User: The target is a Rap1a immunity protein domain-containing protein from Bosea sp. 124, possibly a single domain of it: MSVFRANTIALYLPLYFLGALVIANDVSAQTLTAGVVMEKMEAGDRYTYVAGIVEGLAHARFVKDNKDTQGRACIYTWFYDDKATLPKIYAAFEKYPGTLPGAVVGALAATKCGV

The starting binder is a nanobody: QVQLVESGGGLVQAGGSLRLSCAVSGRITSRDSLGWFRQAPGKEREFVATILRRTGPELYADSVKGRFTISRDTAKNMVFLQMNSLKIEDTALYYCAVGRFFYGPGYKSESRYNYWGQGTQVTVSS

This is the structural model for those sequences.
Amino acid sequence: MSVFRANTIALYLPLYFLGALVIANDVSAQTLTAGVVMEKMEAGDRYTYVAGIVEGLAHARFVKDNKDTQGRACIYTWFYDDKATLPKIYAAFEKYPGTLPGAVVGALAATKCGV
Amino acid sequence: QVQLVESGGGLVQAGGSLRLSCAVSGRITSRDSLGWFRQAPGKEREFVATILRRTGPELYADSVKGRFTISRDTAKNMVFLQMNSLKIEDTALYYCAVGRFFYGPGYKSESRYNYWGQGTQVTVSS
Repeated sequence: MSVFRANTIALYLPLYFLGALVIANDVSAQTLTAGVVMEKMEAGDRYTYVAGIVEGLAHARFVKDNKDTQGRACIYTWFYDDKATLPKIYAAFEKYPGTLPGAVVGALAATKCGV
Repeated sequence: QVQLVESGGGLVQAGGSLRLSCAVSGRITSRDSLGWFRQAPGKEREFVATILRRTGPELYADSVKGRFTISRDTAKNMVFLQMNSLKIEDTALYYCAVGRFFYGPGYKSESRYNYWGQGTQVTVSS
């Protein structure tokens, strides 16, 4: 016994919507590629994003190595103690702009610290 | 643990310069970030500048970009804030801080910084 809503409300709704047509713009999600990181991120956000990737790689290496710390320590030393590393990562992001940032950083870490 | 002692505050005329120092006792690692915050009377403490870890960038609040420079002396375990072209609005208690955890936009949030000094007063007069 709950049909009172349909009859009354339907008669007034069309009159109040005529003046408020808004065209919604589609915002396309863009794949977060190395090129997007370089183009769209401010310097602090870019560094923070890359450091997050490195922290993930370092932890994954620690787990893969059955809690041996040598590989993890190599990754930390490579990224945090060598001032040349961040420019090399950014140069690689610019050279391979269509790739995933984790793949680029992972490849550079593997070159220095193995797998 | 880490202890921080700021110095170099004082009274300075608008347009002048001042250099703040922060002596850090205890171990600082390459994963630690070093920052400056300030608090004016009756206001919340706000971000001024940070050095993100050993190899990261120096970053600044928009209100101080181009006028302030953060730097460090790793051998002496010191952090500095060179403040140029000072304005009356720069009057505040300035705090040095060390952060152990690192998140993206969180570098401006005081909640990311684990150790704090007691502050040094900077007063800019007209």

Where does it sit on the target?

Expert: Every structure and outcome here is a computed prediction, with no laboratory measurement behind it. Numbering is sequential along each chain, without an antibody scheme.

The nanobody covers a mostly helical patch. In CDR1, S30 hydrogen-bonds to target D81, while R31 forms a salt bridge with target E55 and lies against target Y76 and Y80. In CDR2, R53 also pairs with target E55, R54 pairs with target D81, and T55 hydrogen-bonds to the backbone of target F79. Binder L52 and P57 rest on target Y47, and binder L59 and Y107, the latter in CDR3, on target G44.

User: What does the first step, F102L/Y103V, do to the binder?

Expert: It ranks about the same, so the starting design remains the current lead. Position 102 has no lasting target contact with either side chain. Y103 only grazes target T48, and valine instead grazes target G52 and E55. Binder R53 gains packing on target Y47, but neither aromatic ring seems to contribute much in this setting.

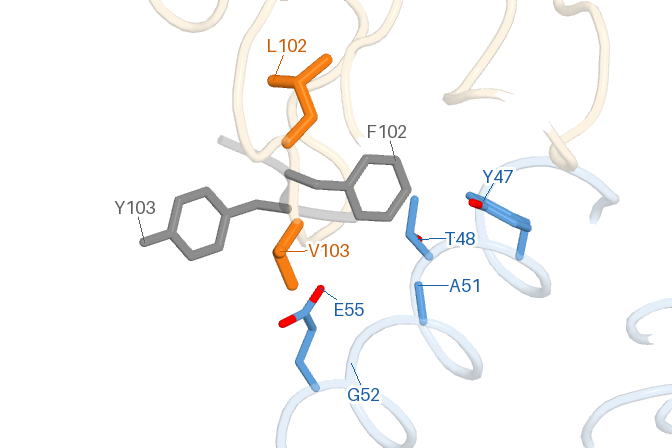
F102L/Y103V near target Y47, T48, G52 and E55, with old side chains in gray, new ones in orange and target residues in blue. Throughout, dashed lines are the polar contacts of just the one model drawn; some don't hold up in repeat predictions, and the text doesn't count them.

User: How about R53L/G104S?

Expert: The modelled interface deteriorates. In the current lead, R53 pairs with target E55 and hydrogen-bonds to target Y80, while G104 brushes target T48. Leucine cannot make those polar bonds, but the variant has no reliable placement, and either substitution could be responsible.

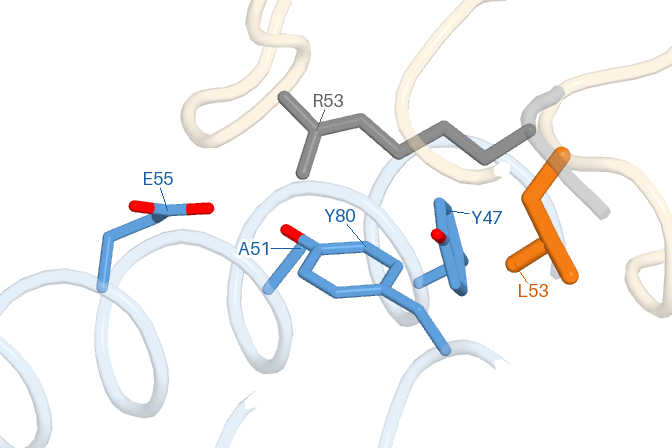
R53L beside target Y47, A51, E55 and Y80.

User: And Y103G/G104R?

Expert: The ranking is essentially unchanged, and the current lead stays. Both positions skim target T48 before and after, and binder R53 again picks up target Y47. Removing a ring and adding a long, charged side chain next door makes little difference, which suggests this stretch of CDR3 is loosely engaged.

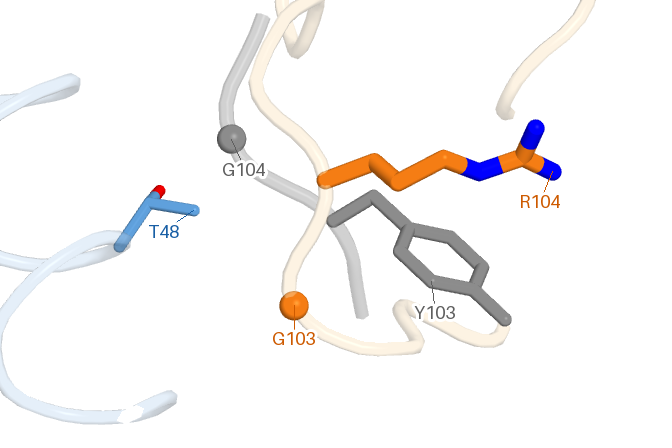
Y103G/G104R next to target T48.

User: What happens with T55H/L59H?

Expert: This variant ranks worse. T55 bonds to the backbone of target F79 and fits against target Y80, D81 and K83, while L59 covers target G44. Polar histidine rings may suit these close fits poorly, though no dependable pose emerges to show it.

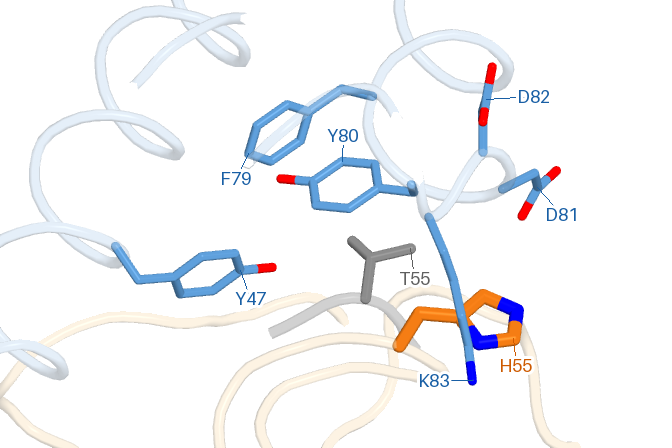
T55H laid onto the earlier design's pose, among target F79, Y80, D81 and K83.

User: What about R53F/Y103H?

Expert: It comes out about level and is not kept. F53 gives up arginine's salt bridge to target E55 and hydrogen bond to target Y80, and lies against the target's Y47 and Y80 rings. H103, replacing a marginal contact, hydrogen-bonds to those same E55 and Y80 side chains, and binder T55 gains a hydrogen bond to target Y47. The new bonds plausibly offset the lost ones.

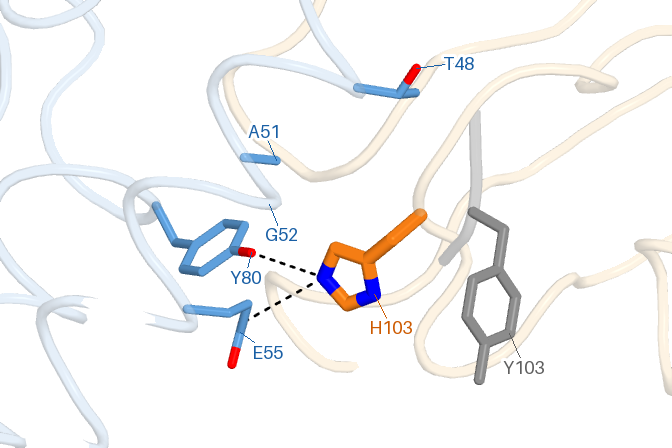
Y103H with target T48, A51, G52, E55 and Y80.

User: Where does F102R/Y107W land?

Expert: The modelled interface improves, making this the current lead. W107 keeps tyrosine's contact with target G44 and adds a hydrogen bond to target D45. Glycine leaves a flat spot on a helix, which may suit a broad indole. Position 102 still has no steady contact, although its share cannot be separated out. Meanwhile, binder L52 reaches target G44, and binder R53 trades its polar bonds to target E55 and Y80 for packing on target Y47.

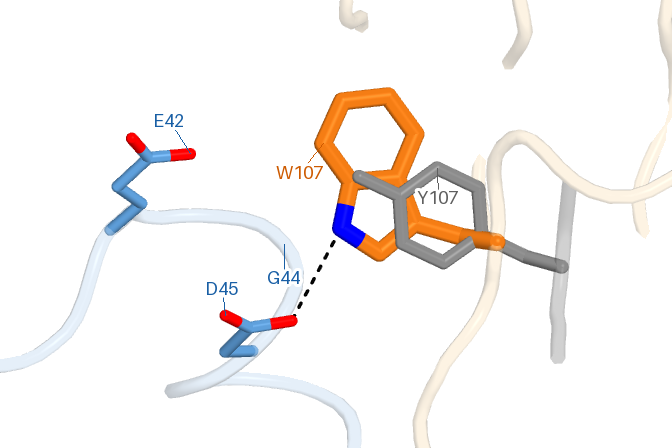
Y107W near target E42, G44 and D45.

User: From there, what does R31I/L52D do?

Expert: It ranks far worse, and the binder cannot be placed with confidence. Isoleucine cannot keep R31's salt bridge with target E55, and aspartate puts a charge where L52 lies against target G44 and Y47. Burying a carboxylate near an already acidic surface is probably costly, but both substitutions may contribute.

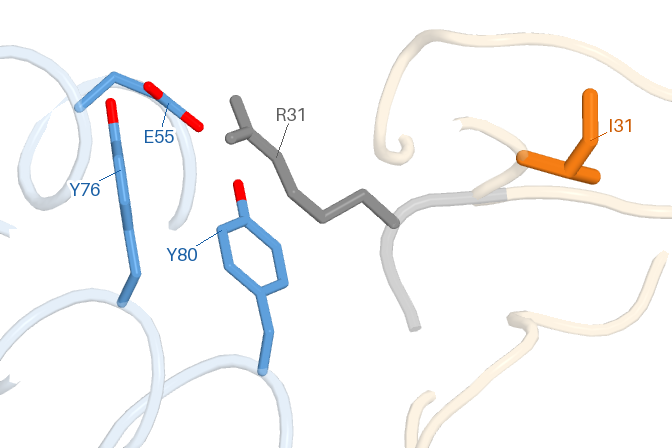
R31I laid onto the earlier design's pose, beside target E55, Y76 and Y80.

User: And R31H/R53L?

Expert: The pair ranks worse than the current lead. Histidine is shorter than R31 and mostly neutral, so it is a doubtful partner for target E55. Leucine may also fail to reproduce R53's fit on target Y47 and Y80. With the pose unresolved, both explanations are tentative.

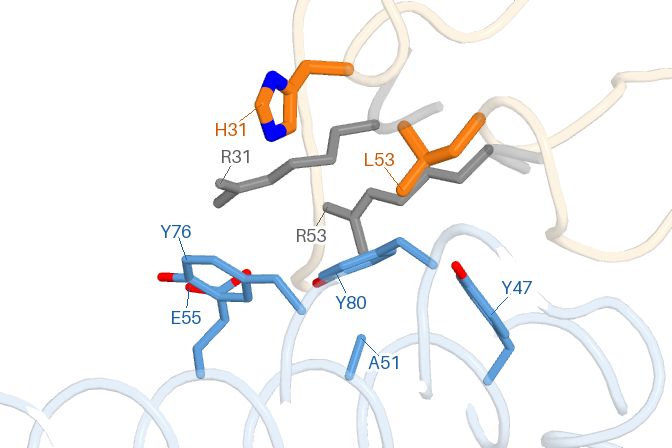
R31H/R53L with target Y47, E55, Y76 and Y80.

User: How does L52M/G56S fare?

Expert: Here the modelled interface deteriorates. Where L52 touches target G44 and Y47, methionine touches target Y47 and T48. S56 presses on target Y47, which glycine hardly reaches. These contacts do not explain the decline, though methionine's flexibility or the loss of glycine's backbone freedom could matter.

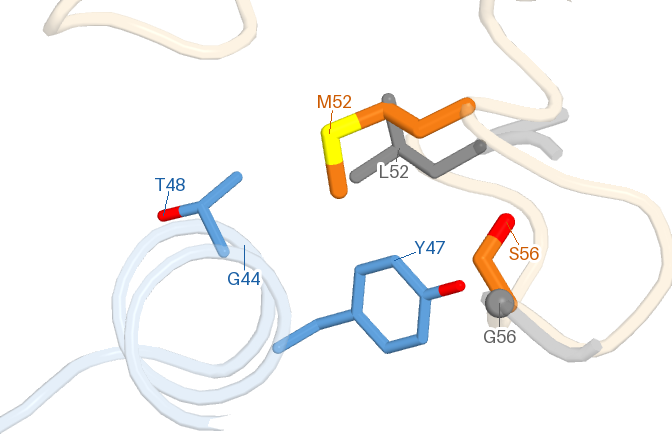
L52M/G56S near target G44, Y47 and T48, with the old binder laid onto the new pose.

User: What comes of G104Y/P105L?

Expert: A far worse ranking, with no trustworthy pose. G104 only brushes target T48, and P105 target D45 and T48, so there is little direct contact to lose. Glycine and proline often shape turns, and replacing both with bulky residues may distort the loop carrying binder W107.

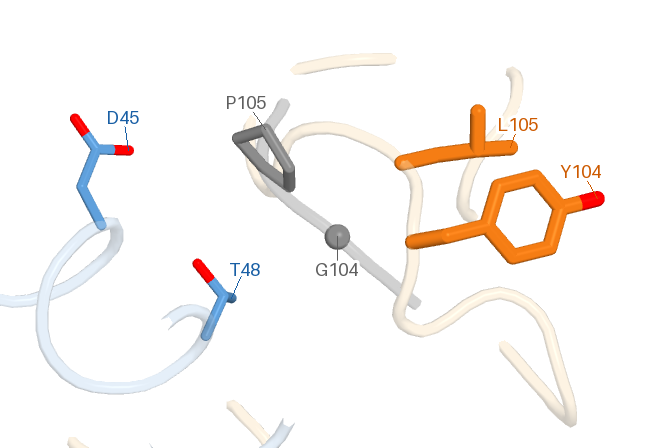
G104Y/P105L laid onto the earlier design's pose, by target D45 and T48.

User: What about L52I/R54K?

Expert: It ranks better and becomes the current lead. I52 keeps target Y47 but leaves target G44. K54 replaces arginine's salt bridge to target D81 with a hydrogen bond to that residue's backbone, and lies along target D81 and K83. Binder R53 gains a hydrogen bond to target Y47, binder T55 reaches target D82, and binder P57 reaches target A43.

There are losses too: target E55 loses its salt bridge with R31 and its packing with Y103, and target D45 loses its bond with W107. A closer fit across CDR2 seems to outweigh them.

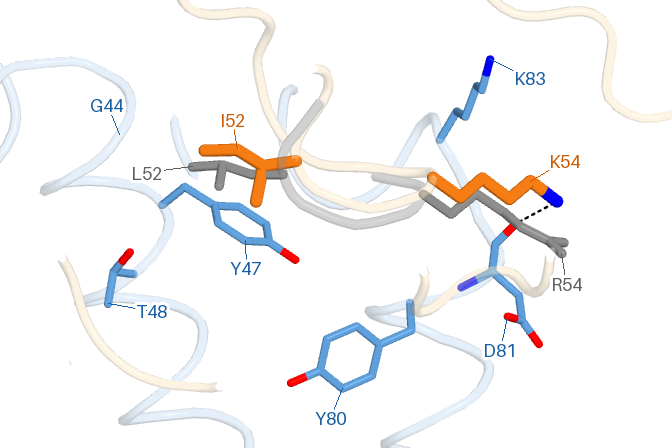
L52I/R54K among target G44, Y47, Y80, D81 and K83.

User: And R53L/K54R on that design?

Expert: The modelled interface deteriorates sharply, leaving no convincing placement. Leucine cannot make R53's hydrogen bond to target Y47, and restoring arginine may disturb K54's fit along target D81 and K83. R53L has now appeared in three poorer variants, which casts suspicion on it, though it never appears alone.

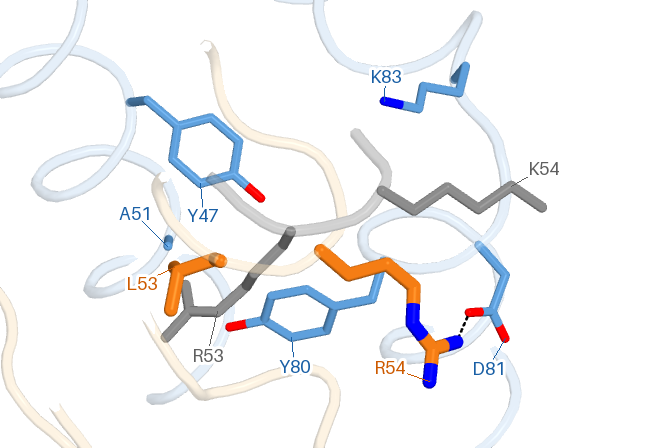
R53L/K54R beside target Y47, Y80, D81 and K83.

User: How does R31F/K54H compare?

Expert: It ranks far worse. F31 keeps arginine's contact with target Y80 but loses target Y76. H54 still lies against target D81 and K83, yet lacks lysine's backbone hydrogen bond. Those losses may matter more than the gains, a bond from binder T55 to the backbone of target Y80 and contact between binder L59 and target A43.

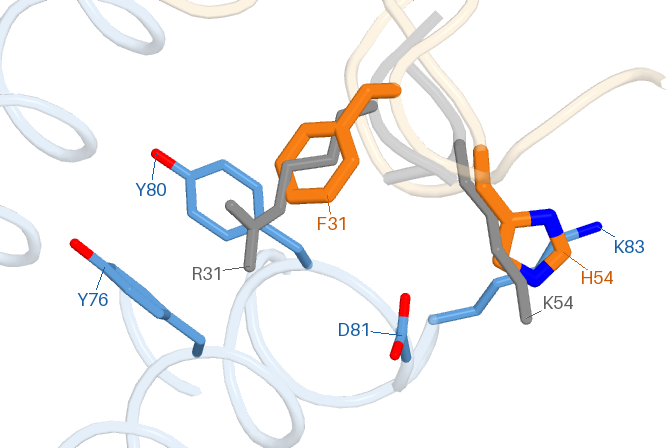
R31F/K54H with target Y76, Y80, D81 and K83.

User: What does P57F/Y103G give?

Expert: A large deterioration of the modelled interface, with the pose left uncertain. P57 nestles against target A43 and Y47, whereas Y103 has no steady contact in the current lead. Since Y103G was tolerated in an earlier pair, the likelier cause is swapping a compact, rigid proline for a large ring.

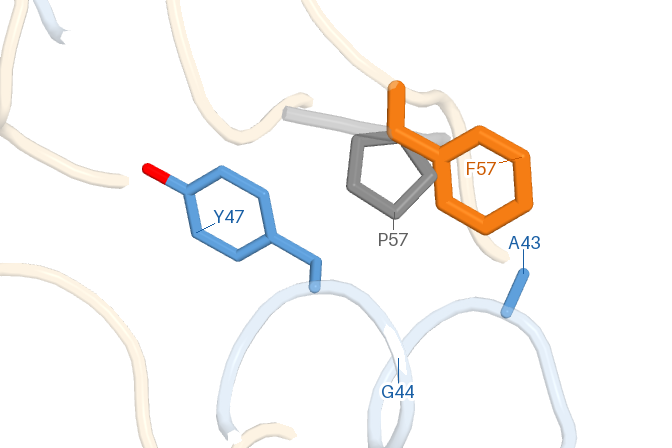
P57F laid onto the earlier design's pose, near target A43, G44 and Y47.

User: And L59Y/G104L?

Expert: This step ranks far worse and yields no reliable pose. L59 sits on target G44, where tyrosine may be too large. G104 makes no lasting contact, and it accepted arginine in an earlier pair, so bulk alone at that position is a weaker explanation.

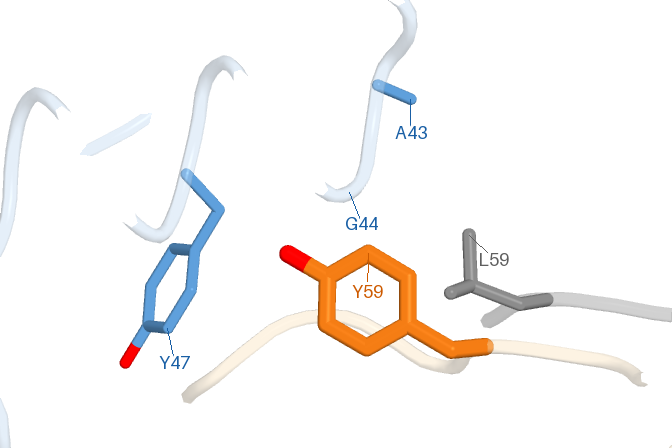
L59Y beside target A43, G44 and Y47.

User: What happens with T55V/L59T?

Expert: The modelled interface deteriorates greatly. Valine has roughly threonine's shape but no hydroxyl, which probably costs the hydrogen bond to the backbone of target F79. At 59, threonine offers less nonpolar reach toward target G44. No clear pose is available to distinguish these effects.

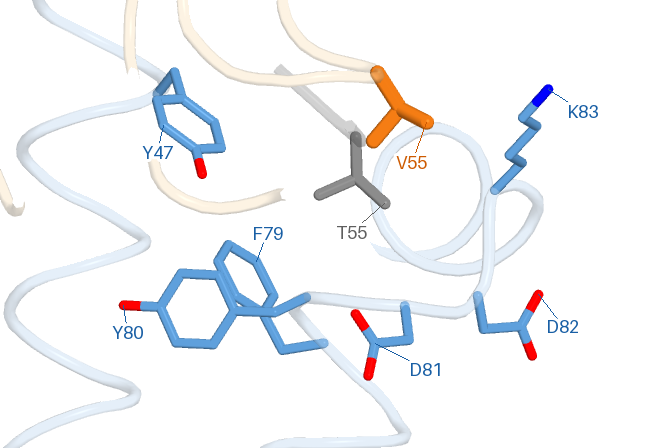
T55V among target F79, Y80, D81, D82 and K83.

User: How about G99R/R100K?

Expert: The variant ranks better and is carried forward as the current lead. Neither position holds a steady target contact, before or after. However, binder Y103 now packs against and hydrogen-bonds to target E55, and binder L59 adds target A43. The effect looks indirect, perhaps through a reshaped CDR3 or extra positive charge near an acidic site.

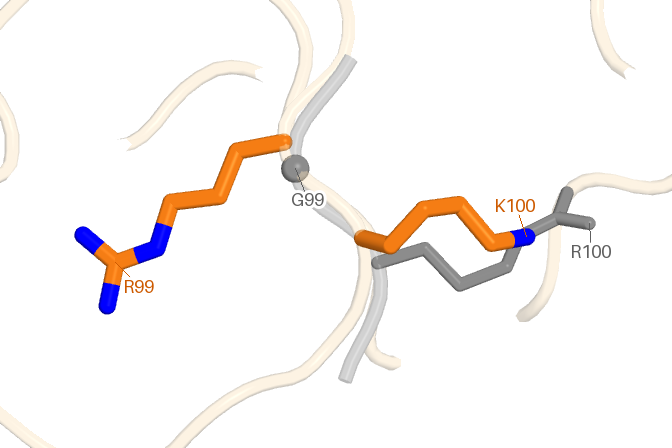
G99R/R100K, with no target residue close enough to be drawn.

User: What does L34M/R53G do?

Expert: The modelled interface improves, and this becomes the current lead. Position 34 stays off the target, and G53 gives up arginine's contacts with target Y47 and Y80. Binder F101 now packs against target Y80, and binder R31 leaves target Y76 and forms a salt bridge with target D81, which loses its bond to binder S30. Binder Y103 gains target T48 but loses its hydrogen bond to target E55. Removing the long side chain may let its neighbours settle closer, although M34 could contribute from within the fold.

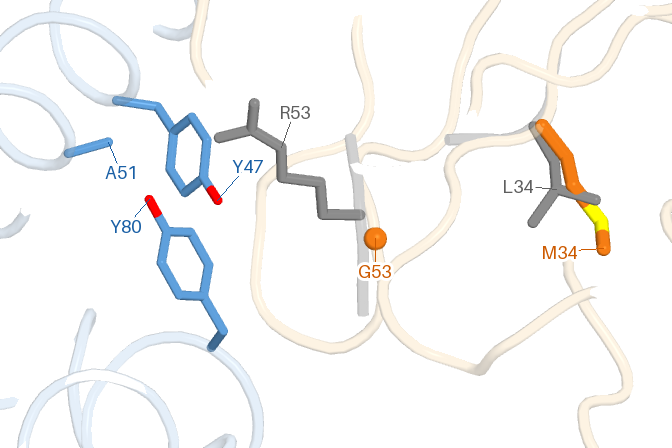
L34M/R53G with target Y47, A51 and Y80.

User: Which design is best overall?

Expert: The one combining F102R/Y107W, L52I/R54K, G99R/R100K and L34M/R53G. It ranks far better than the start, and its interface is predicted with confidence. Its sequence is: QVQLVESGGGLVQAGGSLRLSCAVSGRITSRDSMGWFRQAPGKEREFVATIIGKTGPELYADSVKGRFTISRDTAKNMVFLQMNSLKIEDTALYYCAVRKFRYGPGWKSESRYNYWGQGTQVTVSS

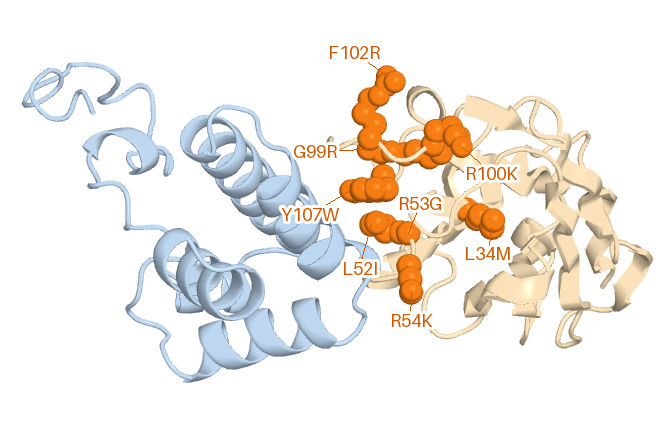
The whole final complex, with the target in pale blue, the binder in pale orange and side chains that differ from the start as orange spheres.

User: So what does this target want from a binder?

Expert: The predictions favor compact nonpolar side chains over target A43, G44 and Y47, supplied by binder I52, P57 and L59. Along target F79 to K83, they favor hydrogen bonds to the backbone, from a small hydroxyl-bearing residue at binder 55 and a lysine at 54.

CDR3 aromatics fill out the modelled interface: F101 on target Y80, Y103 across target T48, A51, G52 and E55, and W107, which ends up on target Y47 with a hydrogen bond to target T48. Positive side chains meet the acidic ones, with binder R31 pairing with target D81 and binder K108 with target E42. Binder position 53 needs no side chain in this design.

The predictions disfavor variants with a charge at binder 52, leucine at 53, rings at 55, 57 or 59, or replacements for R31, the T55 hydroxyl or the G104 and P105 pair. Every substitution comes with a partner, so these preferences for individual positions remain inferences.